# Reshaping a minibinder for the ataxin-1 AXH domain

The starting design is an 84-residue minibinder that lays several strands and a loop against the AXH domain of human ataxin-1. Every structure and outcome here is computed, and none rests on a binding measurement.

Target: SPAAAPPTLPPYFMKGSIIQLANGELKKVEDLKTEDFIQSAEISNDLKIDSSTVERIEDSHSPGVAVIQFAVGEHRAQVSVEVLVEYPFFVFGQGWSSCCPERTSQLFDLPCSKLSVGDVCISLTLKNLKNG

Starting binder: MRRLVVRRAVYRGNTVRIEFADVETGERYSVDLPAPPDEYWEVYEAYLNDDDIVVVKATLVGRDARGRPIPRLYGDFIVPPARR

Computed backbone of the complex, before any changes:
């Protein structure tokens, strides 16, 4: 549907934005490292590292939008996501990456690499989610 | 892939139930998330993938030592929808 609302970008990816880690430490978003995700997961009772391997990147029908197929978790569930090409993912060992790093850097002033098939994207996610 | 919008969020104790609606069909889904005291979720995108998985792009917003809002380190996460 051409009427679908476009994806949005998180406001806190702008260079200079302050993020609080699980240990209480404050870091600028551009200074985040893989170790910060690992350490946060290790000390948190509520968070775990979630990893998603990029298996395919395709252009969407919508301009400036990509569709990324991930293999998620230990079961390698296949998940397709639709994102603006500027959307930054954090890649293990590489840092912030997107489908169009030039646009990401222009928009957020954030150093950014090119997202590629095989990249392992990481995030902190919630442990033990329960349905109500 | 079907996009969801937040309809409401109900905070109870240390949890929140965030209720979503499919933007095209109106079908409703919810997830339960931790919500520590004085913290809240800012959801900027959500969608249903393969009818089994809700992907939520959000951050938990807490308070720094001076009481000012500060986002926690979070990223995209994938949750099963709550059953109806």
């Amino acid at each position: 549907s051409p009427a679908a609302a476009p994806p949005t970008l998180p406001p806190y990816f702008m260079k200079g934005s302050i993020i609080q880690l699980a240990n209480g430490e404050l870091k600028k978003v551009e200074d985040l490292k893989t170790e910060d995700f690992i350490q946060s997961a290790e000390i948190s009772n509520d968070l775990k590292i979630d990893s998603s391997t990029v298996e395919r990147i395709e252009d969407s029908h919508s301009p400036g939008v990509a569709v990324i197929q991930f293999a998620v978790g230990e079961h390698r569930a296949q998940v397709s996501v639709e994102v603006l090409v500027e959307y930054p993912f954090f890649v293990f060992g590489q840092g912030w990456s997107s489908c169009c790093p030039e646009r990401t850097s222009q928009l957020f002033d954030l150093p950014c690499s090119k997202l590629s098939v095989g990249d392992v994207c990481i995030s902190l996610t919630l442990k033990n989610l329960k349905n109500g | 892939m079907r996009r969801l919008v937040v309809r409401r969020a109900v905070y109870r104790g240390n949890t929140v139930r965030i209720e979503f609606a499919d933007v095209e069909t109106g079908e409703r889904y919810s997830v339960d998330l931790p919500a520590p005291p004085d913290e809240y979720w800012e959801v900027y995108e959500a969608y249903l993938n393969d009818d089994d998985i809700v992907v939520v792009k959000a951050t938990l917003v807490g308070r720094d030592a001076r009481g000012r809002p500060i986002p926690r380190l979070y990223g995209d996460f994938i949750v099963p929808p709550a059953r109806r």

The binder's Pro71 and Leu73 form backbone hydrogen bonds with target Gln20, while Leu73 nestles among hydrophobic target residues including Ile19, Leu32 and Phe37. Binder Met1, Tyr47 and Asn49 line the target strand from Val79 to Glu82. Every mutation is made in the binder, and each mutant is compared with the baseline, the best design so far.

## Asparagine 49 to aspartate, lysine 57 to leucine, threonine 59 to serine, aspartate 76 to valine

What comes of redistributing charge this way? Predicted binding is greatly reduced. In the baseline, Asn49 hydrogen-bonds to the backbone of target Ser80, and Asp76 to target Tyr87. Valine cannot supply that side-chain bond, which may matter, but the mutant has no reliable placement to inspect.

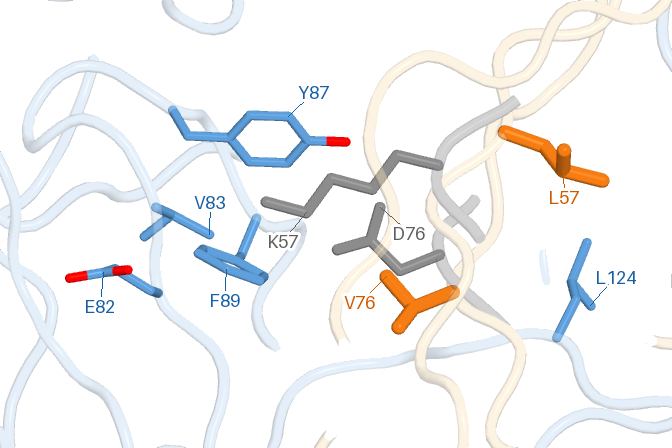
Aspartate 76 to valine and lysine 57 to leucine, old side chains gray and new orange, with target Val83, Tyr87 and Phe89 in blue. Each close-up shows one of several predicted models, with close polar atoms joined by dashes; the text counts only contacts that most of the models share.

## Leucine 33 to tyrosine, proline 34 to isoleucine, proline 81 to glutamine, alanine 82 to asparagine

Do larger side chains at these positions help? Predicted binding is essentially unchanged, so the baseline stays. Strand positions 33 and 34 still meet target Leu126, and Ile34 adds target Asp46 and Leu129. However, the binder shifts and loses a hydrogen bond to target Thr8, so gains and losses may cancel.

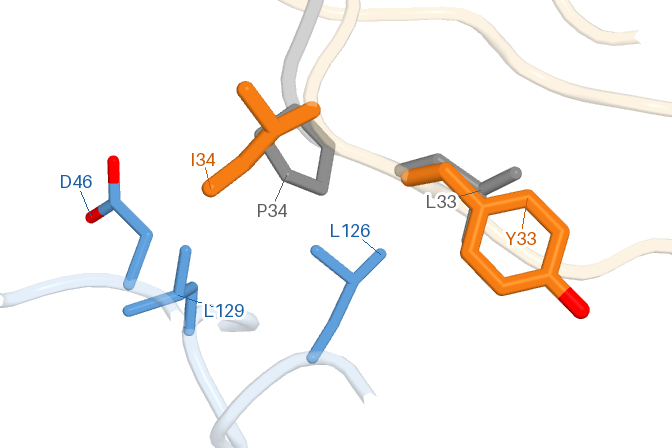
Proline 34 to isoleucine and leucine 33 to tyrosine, with target Asp46, Leu126 and Leu129.

## Arginine 17 to asparagine, lysine 57 to tyrosine, proline 71 to serine, tyrosine 74 to leucine

How does the binder take these strand and loop substitutions? The mutant is far inferior by the score. Pro71 ordinarily rests on target Tyr12 and Ile19, and serine might loosen its hydrogen-bonded backbone. With the new pose uncertain, no single mutation can be blamed.

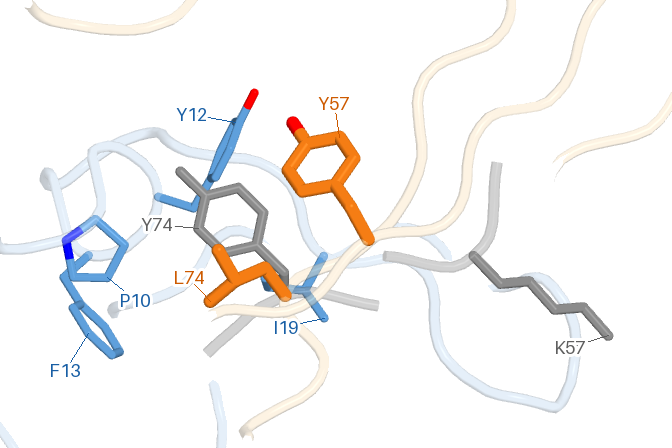
Tyrosine 74 to leucine and lysine 57 to tyrosine, the old binder overlaid on the new pose, with target Tyr12, Phe13 and Ile19.

## Glutamate 45 to alanine, lysine 57 to leucine, tyrosine 74 to phenylalanine

What if two charges and a hydroxyl go? Predicted affinity is lower. The original residues meet target Pro7, Tyr87 and the Leu47/Leu126 pair, respectively. Nonpolar replacements seem reasonable for such partners, but the modelled complex is too uncertain to explain the loss.

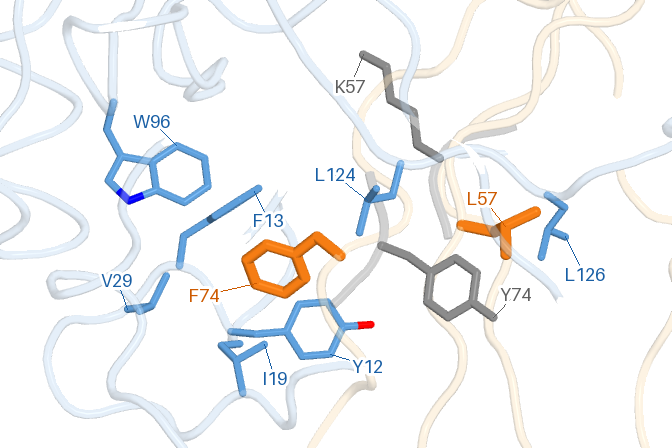
Tyrosine 74 to phenylalanine and lysine 57 to leucine, with target Phe13, Trp96 and Leu126.

## Methionine 1 to leucine, arginine 17 to threonine, tryptophan 41 to leucine

How do shorter side chains fare on these strands? They are predicted to be damaging. Met1 lies along target Ser80 to Glu82, and Trp41 against target Leu126. Leucine may fit these surfaces less well, though no dependable pose confirms it.

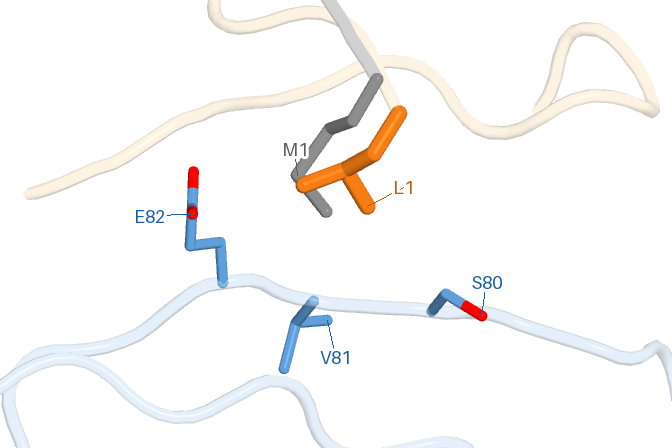
Methionine 1 to leucine, with target Ser80, Val81 and Glu82.

## Alanine 58 to glycine, isoleucine 70 to leucine, aspartate 76 to valine

What do two modest strand changes and a less polar loop do? They are predicted to destabilize the complex severely, leaving its arrangement unresolved. Baseline Ile70 covers target Ile18, Gln20 and Leu26, a fit that different branching could disturb. Val76 again accompanies a large loss, but is not tested alone.

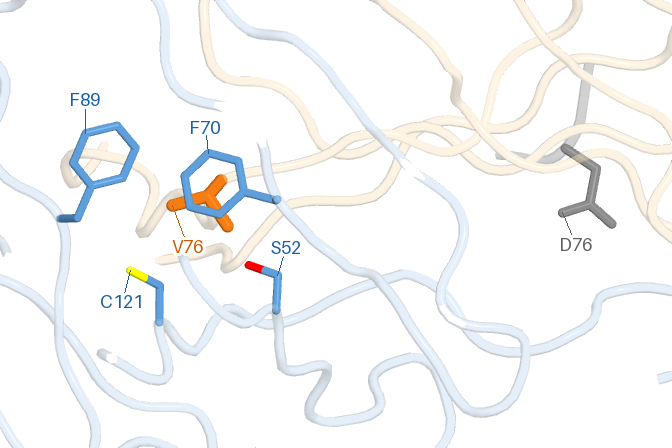
Aspartate 76 to valine, the old binder overlaid on the new pose, with target Ser52, Phe70 and Phe89.

## Lysine 57 to leucine, threonine 59 to valine, aspartate 76 to asparagine

What if a strand becomes more hydrophobic and the loop loses a charge? Predicted binding is improved, and this mutant becomes the baseline. Leu57 keeps the contact with target Tyr87, while Val59 reaches target Pro10 as well as Tyr12, plausibly because nonpolar side chains suit those rings. Asn76 gives up the aspartate's hydrogen bonds, so they appear dispensable here. Leu57 also occurs in two inferior mutants, which shows how much the accompanying mutations matter.

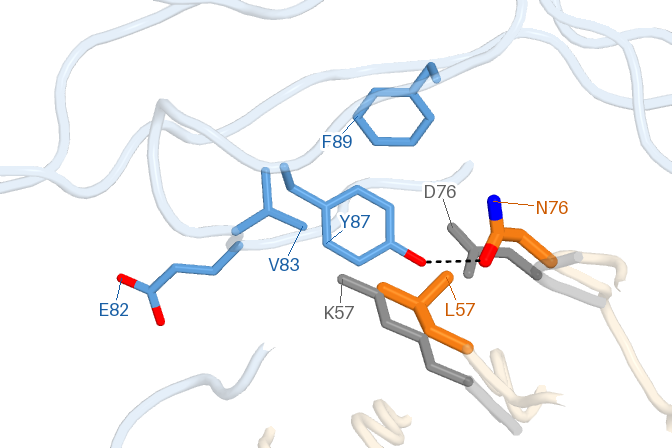
Aspartate 76 to asparagine and lysine 57 to leucine, with target Val83, Tyr87 and Phe89.

## Methionine 1 to phenylalanine, valine 23 to arginine, proline 71 to leucine, isoleucine 78 to tyrosine

Is extra bulk useful here? Predicted affinity is much lower, and the binder finds no clear position. Aromatic rings might crowd target Val81 beside Met1, or target Val72 and Val79 beside Ile78. Replacing Pro71 again coincides with a large loss, hinting that its rigidity matters.

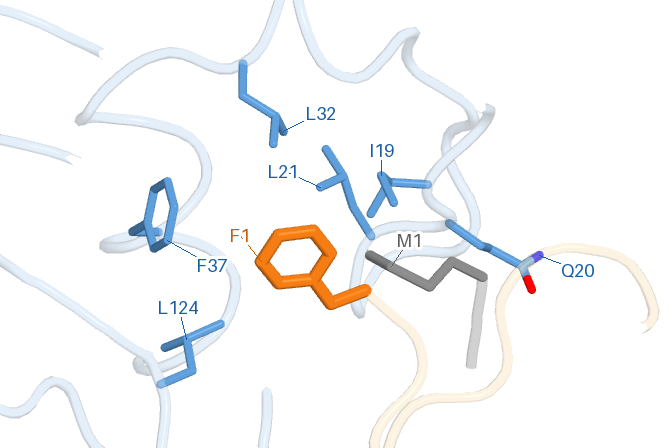
Methionine 1 to phenylalanine, the old binder overlaid on the new pose, with target Ile19, Leu32 and Phe37.

## Glutamate 45 to arginine, tyrosine 74 to arginine, valine 79 to alanine, proline 80 to alanine

What do two arginines and two alanines bring? They are predicted to be highly advantageous, and all are carried forward. Ala79 forms backbone hydrogen bonds with target Leu124 and Leu126, where valine only grazes the surface. Removing the neighbouring proline may free this strand to pair. Position 74 moves from target Phe13, Ile19 and Trp96 to target Ile43 and Leu124, while position 45 loses its hydrogen bond to target Thr8. The credit belongs to the set.

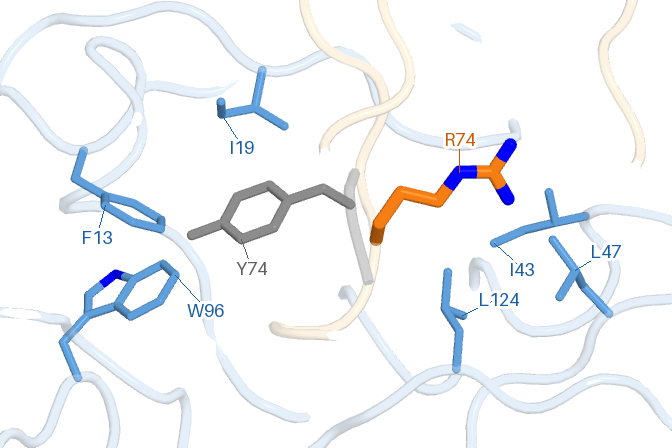
Tyrosine 74 to arginine, with target Phe13, Ile43, Trp96 and Leu124.

## Tryptophan 41 to tyrosine, glutamate 42 to aspartate, isoleucine 53 to threonine, alanine 65 to glutamate

What about smaller strand residues and an acidic loop residue? The mutant is superior by the score and becomes the baseline. Asp42 loses the glutamate's hydrogen bond to target Tyr12, and Thr53 only brushes target Val79, where isoleucine packs. Positions 41 and 65 make no lasting contact. The contacts do not explain this gain.

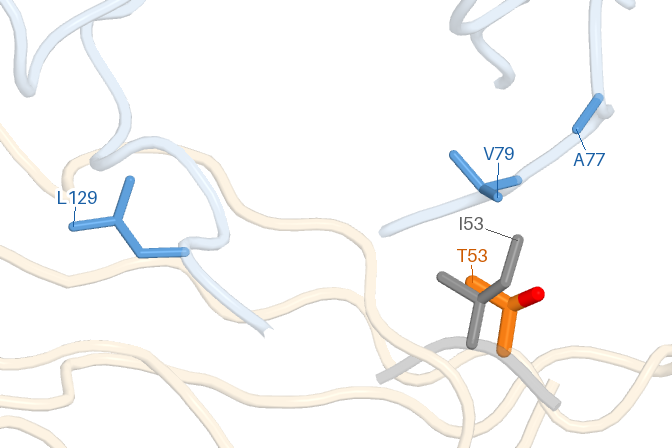
Isoleucine 53 to threonine, with target Ala77, Val79 and Leu129.

## Arginine 12 to glutamate, proline 36 to glycine, valine 59 to threonine, arginine 74 to phenylalanine

Does an aromatic ring suit the loop in this company? Predicted binding is sharply reduced. Phe74 settles on target Leu47 and Leu126, whereas baseline Arg74 now makes only glancing contact, and Thr59 still meets target Tyr12. Elsewhere, Asn49 loses target Val79 and Ser80, and Val55 loses target Val81, which may outweigh the local gain.

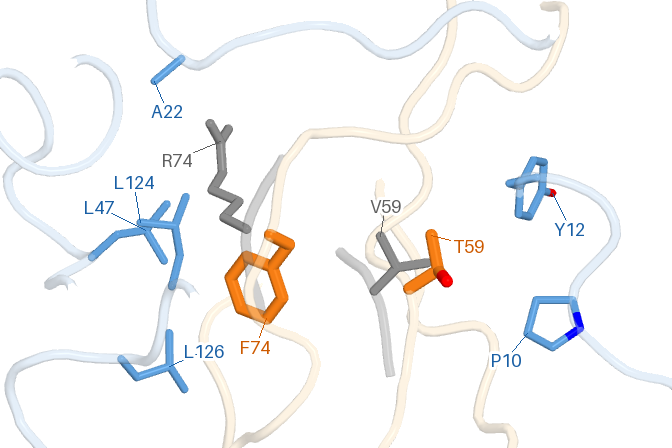
Arginine 74 to phenylalanine and valine 59 to threonine, with target Tyr12, Leu47 and Leu126.

## Arginine 45 to valine, isoleucine 70 to tryptophan, asparagine 76 to tyrosine, phenylalanine 77 to methionine

What follows from adding two rings and removing another? The set is predicted to be very damaging. Trp70 hydrogen-bonds to the backbone of target Ile18, and Tyr76 reaches target Phe13, Phe37 and Trp96. Yet Met77 lacks the phenylalanine's contacts with target Ser52, Val72 and Val79. Filling that patch may count for more than the additions.

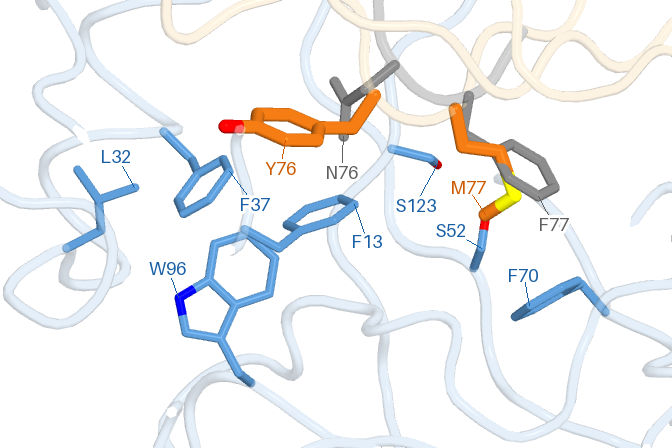
Phenylalanine 77 to methionine and asparagine 76 to tyrosine, with target Phe37, Ser52, Phe70 and Trp96.

## Arginine 45 to asparagine, isoleucine 70 to glutamine, proline 71 to tyrosine, asparagine 76 to methionine

How does this region respond with Phe77 left in place? The mutant is far inferior by the score and cannot be placed with confidence. Ile70 and Pro71 both engage target Gln20 in the baseline, so replacing them may disrupt the backbone pairing there.

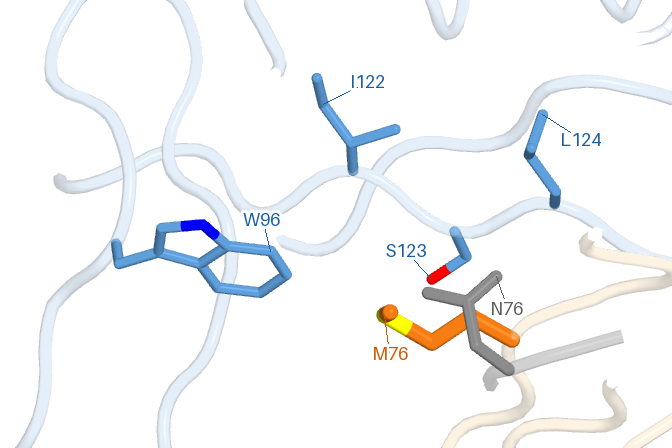
Asparagine 76 to methionine, with target Trp96, Ile122, Ser123 and Leu124.

## Tyrosine 44 to tryptophan, threonine 53 to leucine, isoleucine 70 to histidine

What happens when these three strand positions change shape? Predicted affinity is much lower. Tyr44 fits against target Thr8, Leu9, Pro10 and Tyr87, where tryptophan may be too large, although the mutant's geometry is too doubtful to tell.

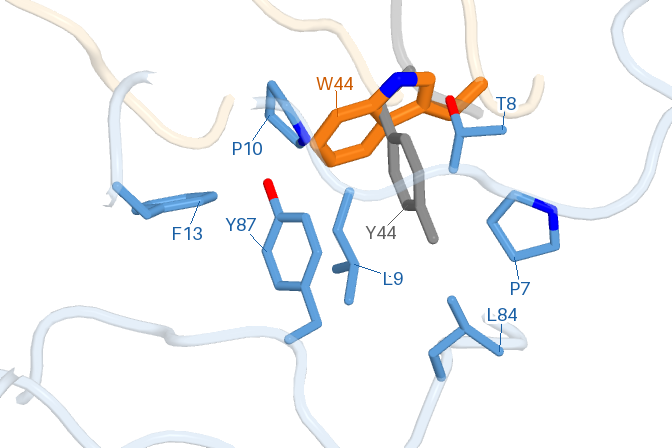
Tyrosine 44 to tryptophan, with target Thr8, Leu9, Pro10 and Tyr87.

## The resulting design and the target's preferences

The best design, far superior to the start by the score, combines Leu57, Val59 and Asn76 with Arg45, Arg74, Ala79 and Ala80, plus Tyr41, Asp42, Thr53 and Glu65.

Final binder: MRRLVVRRAVYRGNTVRIEFADVETGERYSVDLPAPPDEYYDVYRAYLNDDDTVVVLAVLVGRDERGRPIPRLRGNFIAAPARR

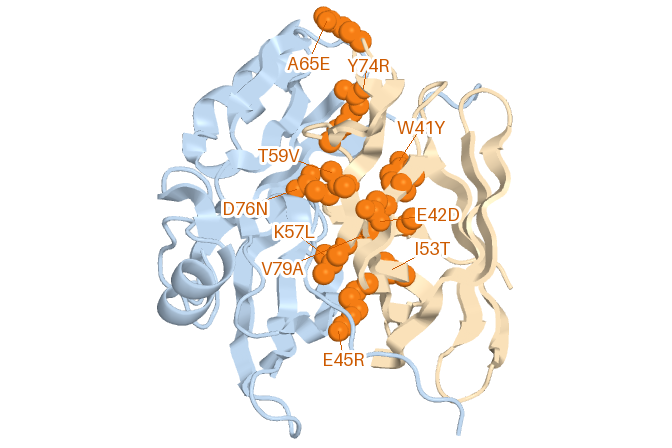
The final complex, target pale blue and binder pale orange, with side chains that differ from the start as orange spheres.

The predictions favor hydrophobic packing supported by hydrogen bonds to the target's backbone. They keep a rigid Pro71 paired with target Gln20, flanked by Ile70, and an aliphatic Leu73 on target Ile19, Leu32 and Phe37. Aromatic Phe77 covers target Phe70, Val72 and Val79, and Tyr44 lies against target Pro10 and Tyr87. Along target Val79 to Glu82, the binder's Met1, Val55 and Leu57 supply nonpolar surface, while Tyr47 and Asn49 supply hydrogen bonds. Val59 on target Tyr12 and alanines at binder positions 79 and 80 belong to favored combinations.

The predictions disfavor sets that replace Ile70, Pro71 or Phe77, enlarge Tyr44, or put valine, methionine or tyrosine at binder position 76, though none of these is tested alone. They favor preserving the established contacts over adding new ones at their expense.